# Side-chain replacements in a nanobody against a putative antibiotic biosynthesis monooxygenase

The target was a bacterial putative antibiotic biosynthesis monooxygenase: MIVMIVVRITLNVRAEKQMELLQTLLSLIEPVKKEKGCKSYAIFCDIKDKNSFCIMEEWTTQKDLNRHLKSLRFGVLLGTKPLLQKPPIVRIHTKAGVQGMAAVEEARAQGGE

The starting nanobody, numbered sequentially along its chain, was: DVQLVESGGGLVQAGGSLGLSCAASGTIRLILAMGWYRQAPGKQREMVATSFIGGYTEYADSAKGRFTISRDNAKNTVYLQMNSLKPEDTAVYYCNYLVLLASRTAKEYWGQGTQVTVSS

Modelled complex:
């Protein structure tokens, strides 16, 4: 059975950095969609709050997700922290439950791409 | 297109220091990440340090406390200061840039590598 994993990432950007965040996020779409196991990668912005962005990812396996979390591309996403009002919020939904940023940190501690 | 040129490698005694630099030339719109990887004989290429746009940095555990990555965005140049070098740091060091292209895709570029040799 292939387990579908959903990743939700919330980014609250500082108003003067909105375009820089958007450019960075747009640069990641095609490279991430080409990663093995990526079923979807989409960016949403709150219609009522132009500083609130959400990234939705779907992955087929934990192995493929872990490779993504270790990747240079995911590092670019984490590198947007100075543009944000608060730390990014990560929620990883699997059949075992919901994980947060600690799972990202754990995966990246095993080395990069 | 983009071309990367590393410099600063060489032979040094254990405990010594070396500085590496990597300059990017060509048509560059935006650099999302600049970093250093290394490959020792018989081992897989591994990340040493990466500097991301916005100033976030990551280091391999083996590099923390001894190596410092820095960047000069105006010159499209990344540096790696390596202190307290050990024989196990002997490797070919490669710079790696993640560059945003006009097509709005990101592409990785690699240098040709520079040899660092640390003698005991």
């Amino acid at each position: 059975m292939i387990v579908m994993i959903v990743v939700r990432i919330t980014l609250n950007v500082r108003a003067e950095k909105q375009m820089e965040l958007l450019q960075t996020l747009l640069s990641l779409i095609e490279p991430v969609k080409k990663e093995k196991g990526c079923k979807s990668y989409a960016i949403f912005c709150d219609i009522k709050d132009k500083n609130s962005f959400c990234i939705m990812e779907e992955w087929t396996t934990q192995k493929d997700l872990n490779r993504h979390l270790k990747s240079l591309r995911f590092g670019v996403l984490l590198g947007t922290k100075p543009l944000l009002q608060k730390p990014p919020i990560v929620r990883i939904h699997t059949k075992a439950g919901v994980q947060g940023m600690a799972a990202v940190e754990e995966a990246r501690a095993q080395g990069g791409e | 297109d983009v071309q990367l040129v590393e410099s600063g490698g060489g032979l040094v005694q254990a405990g010594g220091s070396l500085g590496l630099s990597c300059a990017a030339s060509g048509t560059i719109r935006l650099i999302l990440a600049m970093g250093w990887y290394r490959q020792a004989p018989g081992k897989q290429r591994e990340m040493v340090a990466t500097s991301f746009i916005g100033g976030y940095t990551e280091y391999a555990d083996s590099a923390k406390g001894r190596f410092t990555i820095s960047r000069d965005n105006a010159k499209n140049t990344v540096y790696l200061q390596m202190n307290s070098l050990k024989p196990e740091d002997t490797a070919v060091y490669y710079c790696n840039y993640l560059v945003l292209l006009a097509s709005r895709t990101a592409k990785e570029y690699w240098g040709q590598g520079t040899q660092v040799t640390v003698s005991s």

All structures and binding effects described here were computed, and would need to be confirmed by experiment.

## CDR2 and the target surface around Gly79

When A33V+F52L was introduced into the binder, binding was predicted to weaken. Binder Phe52 had rested against target Leu72, Gly75 and Val76, while Ala33 in CDR1 had no consistent partner. The mutant could not be placed reliably on the target, and neither replacement could be blamed alone. The starting design remained the reference, the best design so far.

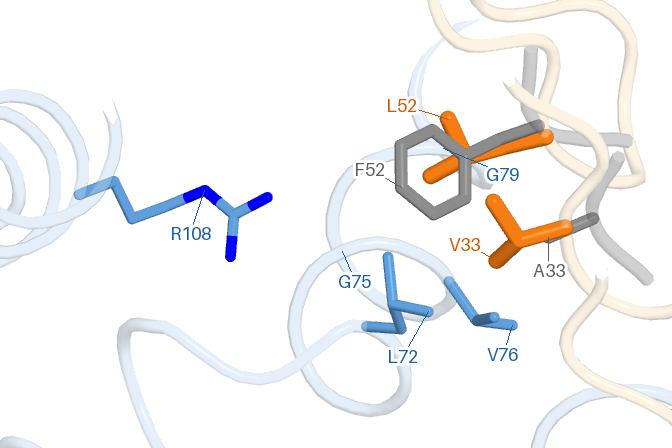
A33V+F52L near target Leu72, Gly75 and Val76, with old side chains in gray, new ones in orange and target residues in blue. Here and below, any dashes link polar atoms that lie close in one sampled model; some don't hold up in repeat predictions, and the text doesn't count them.

Y56W was flagged for a predicted gain in affinity. Binder Tyr56 had lain against target Leu78 and Gly79, whereas tryptophan covered Gly79, Lys81 and Pro82, and binder Phe52 now also reached Gly79. Glycine leaves the helix backbone exposed, and the broader indole ring probably covered this surface more fully. The mutant became the reference.

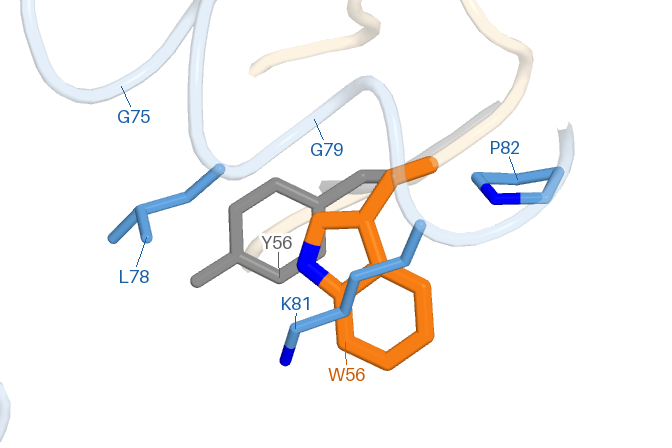
Y56W beside target Leu78, Gly79, Lys81 and Pro82.

The computed outcome of F52Y for engagement of the target was an improvement. The ring kept its contacts with target Leu72, Gly75, Val76 and Gly79 and added a hydrogen bond to target Arg108, while binder Trp56 picked up Leu78. The hydroxyl apparently supplied a polar interaction at no cost in packing, and it was carried forward.

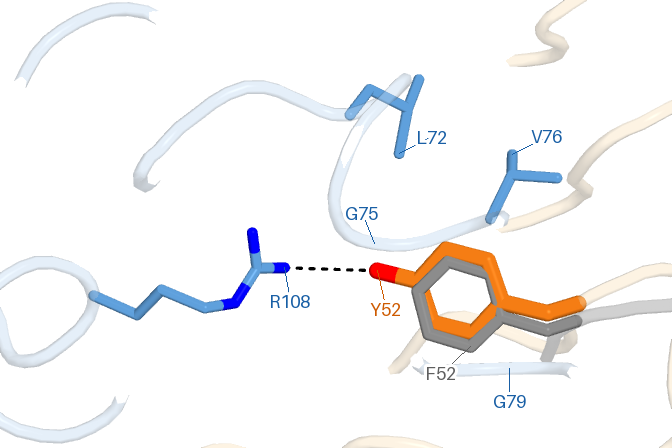
F52Y with target Leu72, Gly75, Val76, Gly79 and Arg108.

Y52I+W56Y yielded a binder expected to grip the target about as firmly as the reference. Binder Ile52 retained only target Gly75 and Val76, and Tyr56 merely brushed Leu78 and Gly79. The nanobody shifted, losing contacts made by its Leu32, Ala106 and Glu108. In exchange, its Tyr37 hydrogen-bonded to the target backbone at Lys70 and Leu72, and its Glu46 met target Gly111. These framework contacts may have offset the losses, but the reference was retained.

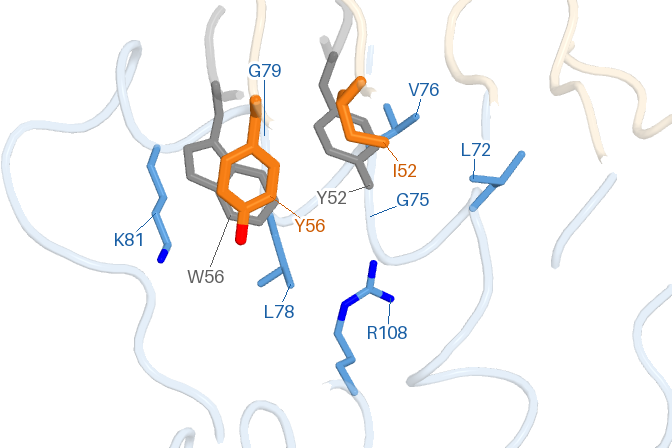
Y52I+W56Y with target Gly75, Val76, Leu78, Gly79 and Arg108.

What T50D did to modelled binding was to reduce it sharply. Both threonine and aspartate at this CDR2 position only grazed target Leu72, so the contacts did not explain the loss. One possibility was the cost of removing water from a carboxylate near a hydrophobic surface. Thr50 was kept.

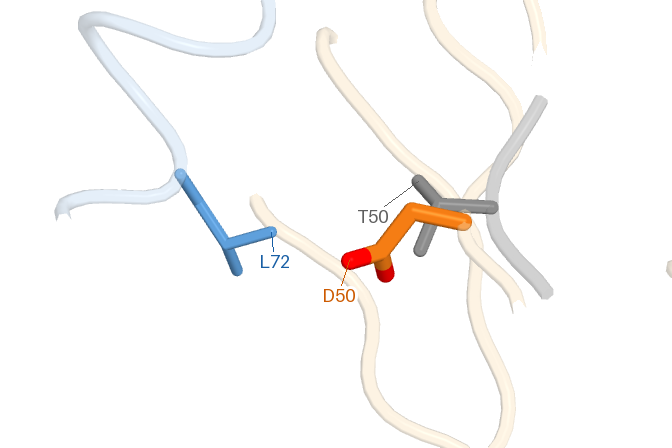
T50D near target Leu72.

According to the model, I53M+G54Q probably raised affinity by a large margin. Binder Met53, like the isoleucine before it, only skimmed target Glu20 and Thr24. Binder Gly54 had also been marginal, but glutamine hydrogen-bonded to Glu20 and Thr24 and lay against target Pro82 and Leu83. In CDR3, Leu98 gained target Val76, and Ala106 left target Pro31 for Ser27, with which it formed a backbone hydrogen bond. Binder Tyr52 and Trp56 gave up Leu72 and Pro82, respectively. The contacts suggested that glutamine helped by bridging separate stretches of the target, although neither replacement was tested alone. Both entered the reference.

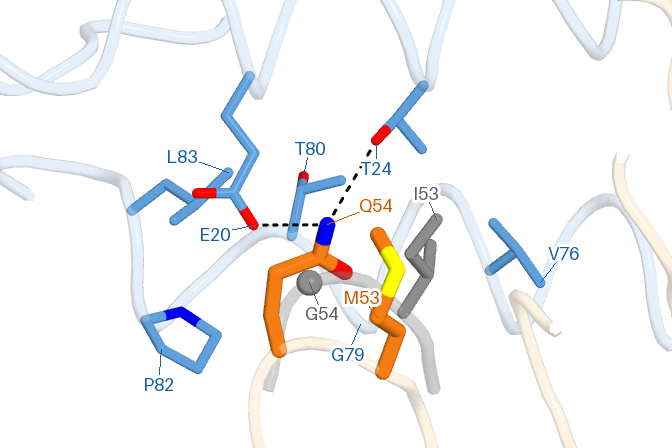
I53M+G54Q with target Glu20, Thr24, Pro82 and Leu83.

## Contacts around target Leu72 and Val76

With L32D+Y97F in the binder, binding was expected to weaken. In CDR1, Asp32 kept the leucine's contact with target Val76 and added a hydrogen bond to target Ser27, whose backbone also bonded to binder Thr105. Position 97 in CDR3 hardly met target Leu72 with either ring. A charge beside Val76 may have cost more than the new bonds returned, though an effect of Y97F could not be excluded. Neither was adopted.

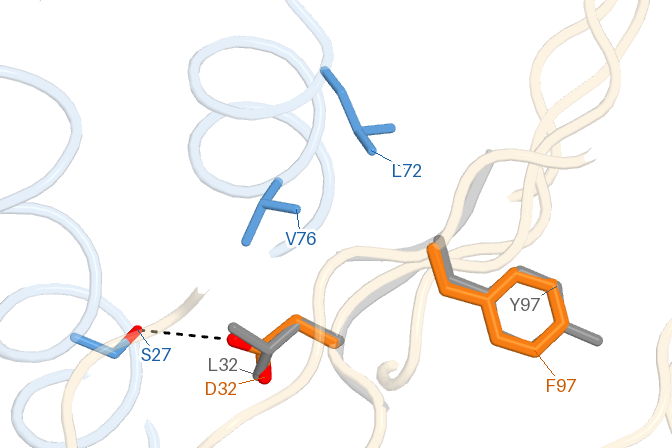
L32D+Y97F with target Ser27, Leu72 and Val76.

The prediction for L98V flagged a possible loss of affinity. Leu98 in CDR3 had touched target Leu72, Arg73 and Val76, and the shorter valine no longer reached Arg73. Binder Ala33 also lost its contact with Leu72, and Tyr52 its hydrogen bond to target Arg108. New contacts from binder Gln54 to target Thr80 and from Thr105 to the Ser27 backbone apparently did not compensate, and leucine stayed.

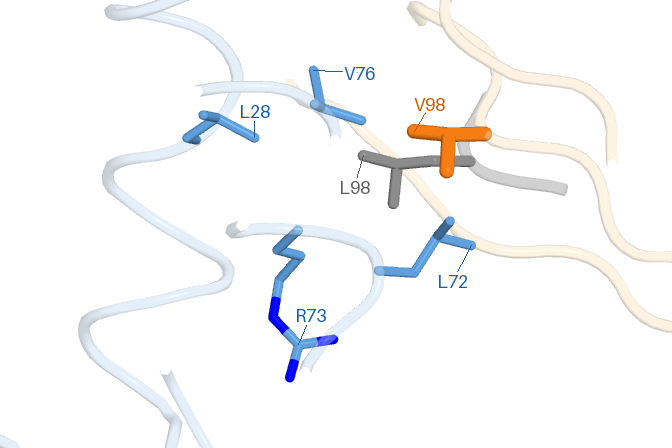
L98V among target Leu28, Leu72, Arg73 and Val76.

For Y52R, the predicted outcome was a large loss of binding. Binder Tyr52 had covered target Gly75, Val76 and Gly79 while hydrogen-bonding to Arg108, but no dependable arrangement emerged for the mutant. A flexible, positively charged side chain would plausibly fit this flat patch poorly and repel the target arginine. The reference was unchanged.

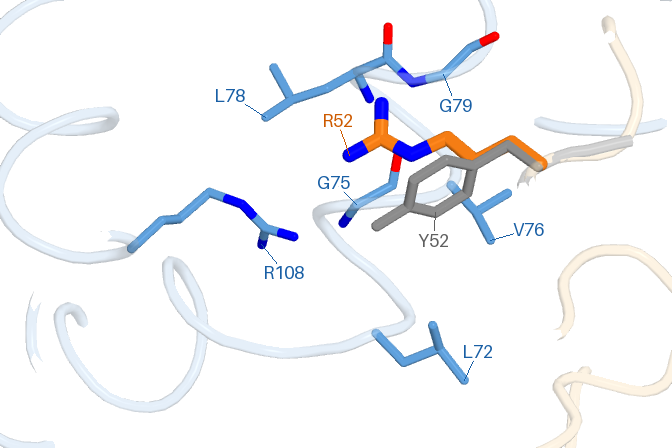
Y52R, laid onto the earlier design's pose, with target Gly75, Val76, Gly79 and Arg108.

## Contacts with target Gln23, Ser27 and Arg108

L100T gave a binder computed to hold the target about as firmly as the reference. Leu100 in CDR3 had leaned on target Gln23, whereas threonine only brushed Ser27. Binder Leu30 took up the Gln23 contact and Gln54 gained target Thr80, which may explain why the leucine was dispensable. The replacement was not carried forward.

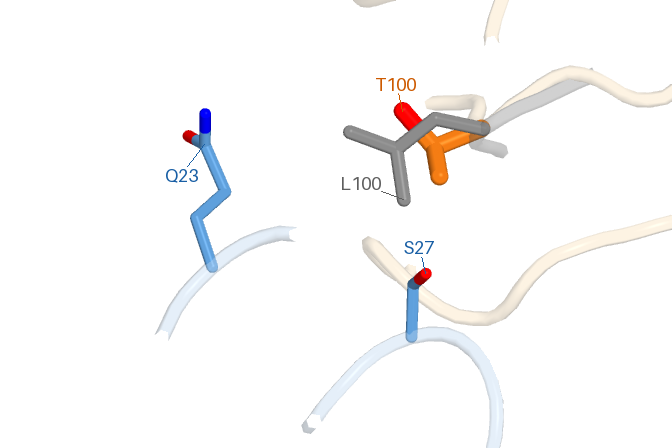
L100T near target Gln23 and Ser27.

The effect of L30V+E58A on predicted binding was to reduce it. Leu30 in CDR1 had scarcely reached target Gln23, while Glu58 in CDR2 had formed a salt bridge with target Arg108. Neither new side chain made a lasting contact. Loss of the charge pair was the likelier cause, although this mutant did not separate the replacements, and both were dropped.

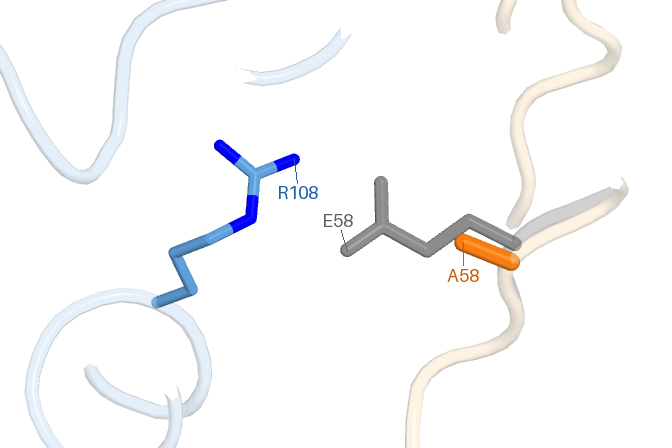
E58A opposite target Arg108.

Per the model, L100F probably lowered affinity. The phenylalanine lay against target Ser27 instead of Gln23. Binder Ala106 lost its backbone hydrogen bond to Ser27, and Leu98 lost target Arg73 and Val76, although binder Leu32, Tyr52 and Ala106 gained packing. Since threonine had been tolerated, the bulky ring seemed to act by disturbing neighbouring CDR3 contacts. Leu100 was retained.

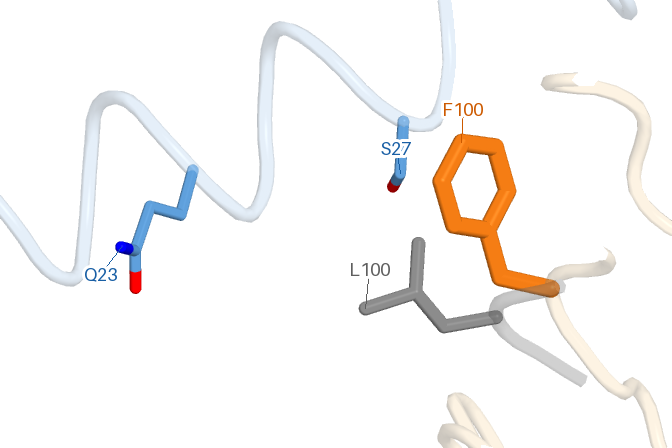
L100F near target Gln23 and Ser27.

When E58N was introduced, binding was predicted to weaken. The neutral, shorter asparagine made only glancing contact with target Arg108 in place of the salt bridge. Binder Gln54 also lost its hydrogen bond to target Thr24, and packing was redistributed around target Leu72 and binder Trp56. This single replacement supported the inference that position 58 benefited from the charge and reach of glutamate, which was kept.

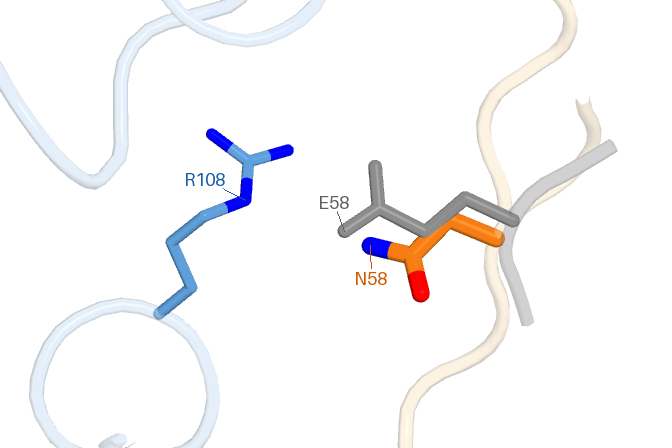
E58N opposite target Arg108.

## The CDR1 and CDR3 face

A106Y was flagged for a predicted loss of affinity. Ala106 in CDR3 had sat against target Ser27, hydrogen-bonded backbone to backbone. Tyrosine touched Ser27 and Pro31 but lacked that bond. Binder Leu98 lost target Arg73 and Val76, and binder Glu108 its salt bridge to Arg73, while Tyr52 and Trp56 gained some packing. The large ring may have kept the loop from seating closely, and it was not adopted.

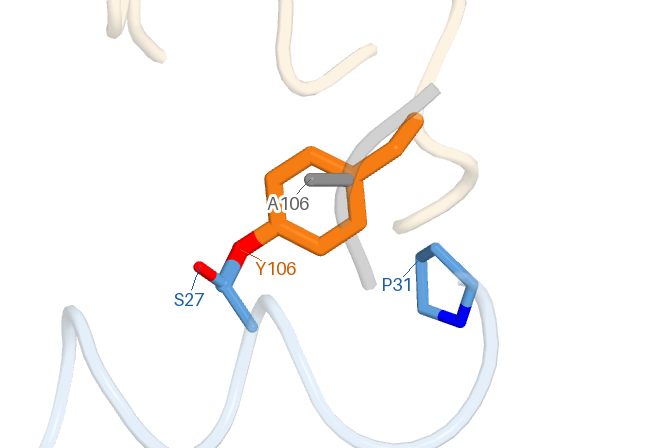
A106Y beside target Ser27 and Pro31.

The modelled outcome of L30N for engagement of the target was essentially no change. Leu30 in CDR1 had only grazed target Gln23, and asparagine found no regular partner, so there was apparently little to lose or gain. The reference stayed as it was.

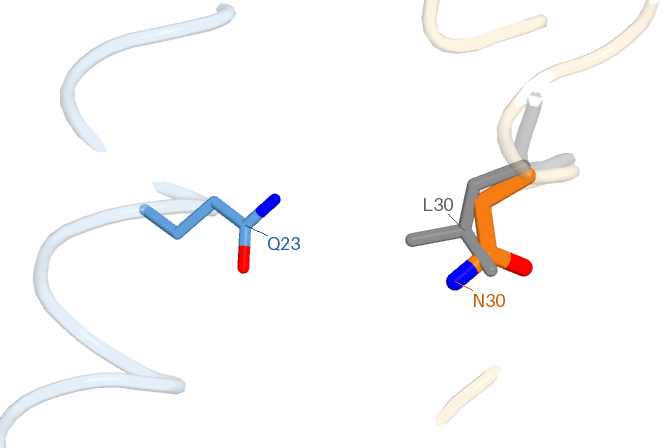
L30N near target Gln23.

L98S yielded a binder expected to grip the target less firmly than the reference. Serine kept target Leu72 but lost Arg73 and Val76, and binder Gln54 no longer hydrogen-bonded to target Glu20. Together with the valine mutant, this suggested that the site called for the length and hydrophobic surface of leucine, which remained in place.

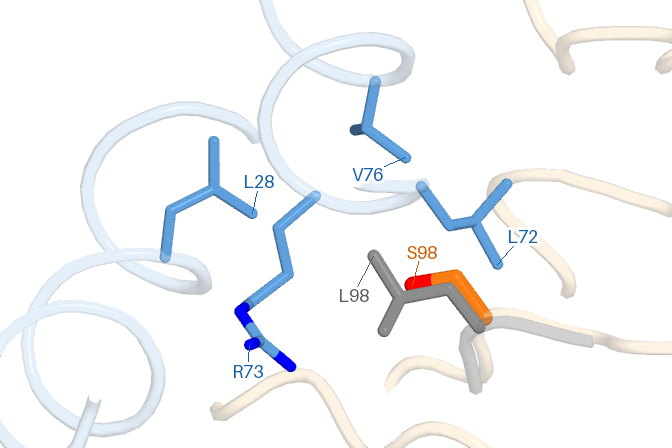
L98S among target Leu28, Leu72, Arg73 and Val76.

What L32I did to computed binding was to reduce it greatly. Leu32 in CDR1 had rested on target Val76, and the mutant could not be positioned with confidence, leaving no contacts to explain the result. Isoleucine is similarly hydrophobic but branches nearer the backbone, so shape or loop conformation may have been responsible. It was not adopted.

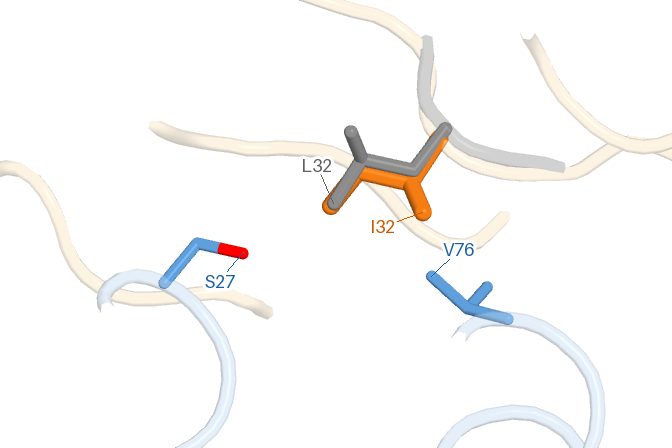
L32I, laid onto the earlier design's pose, with target Ser27 and Val76.

## The interface as a whole

The best design carried F52Y+I53M+G54Q+Y56W and was predicted to bind far better than the starting nanobody, with a confidently modelled interface. Its sequence was: DVQLVESGGGLVQAGGSLGLSCAASGTIRLILAMGWYRQAPGKQREMVATSYMQGWTEYADSAKGRFTISRDNAKNTVYLQMNSLKPEDTAVYYCNYLVLLASRTAKEYWGQGTQVTVSS

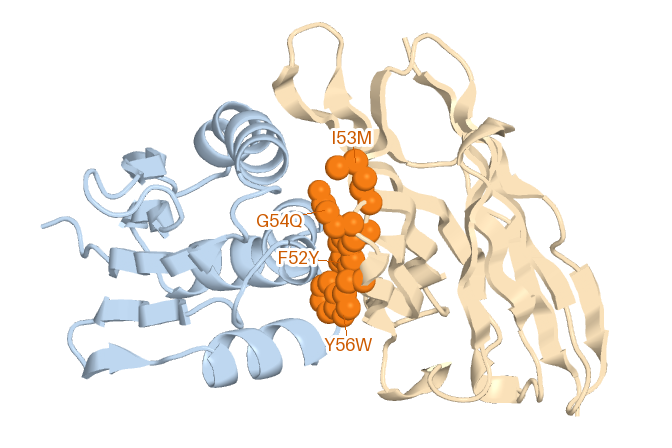
The whole final complex, with the target in pale blue, the binder in pale orange and the side chains that differ from the start as orange spheres.

The predictions favored a binder that covered the target helix around Gly75 and Gly79 with flat rings and placed polar partners alongside. In CDR2, this meant Tyr52 and Trp56 on the helix, Tyr52 and the acidic Glu58 engaging target Arg108, and Gln54, introduced with Met53, reaching target Glu20 and Thr24. Leucine was preferred at binder positions 32 and 98, against target Val76. A small residue at binder position 106 appeared to permit both the backbone bond to target Ser27 and the salt bridge from binder Glu108 to target Arg73.

Binder positions 30 and 100 tolerated asparagine and threonine, respectively, without benefit. The predictions disfavored aspartate at 50, arginine at 52 and isoleucine at 32 most strongly, and also weighed against a neutral residue at 58, a shorter one at 98, and aromatic bulk at 100 or 106. Added contacts did not by themselves improve predicted binding, particularly when they displaced the packing of Leu98 or an existing polar interaction.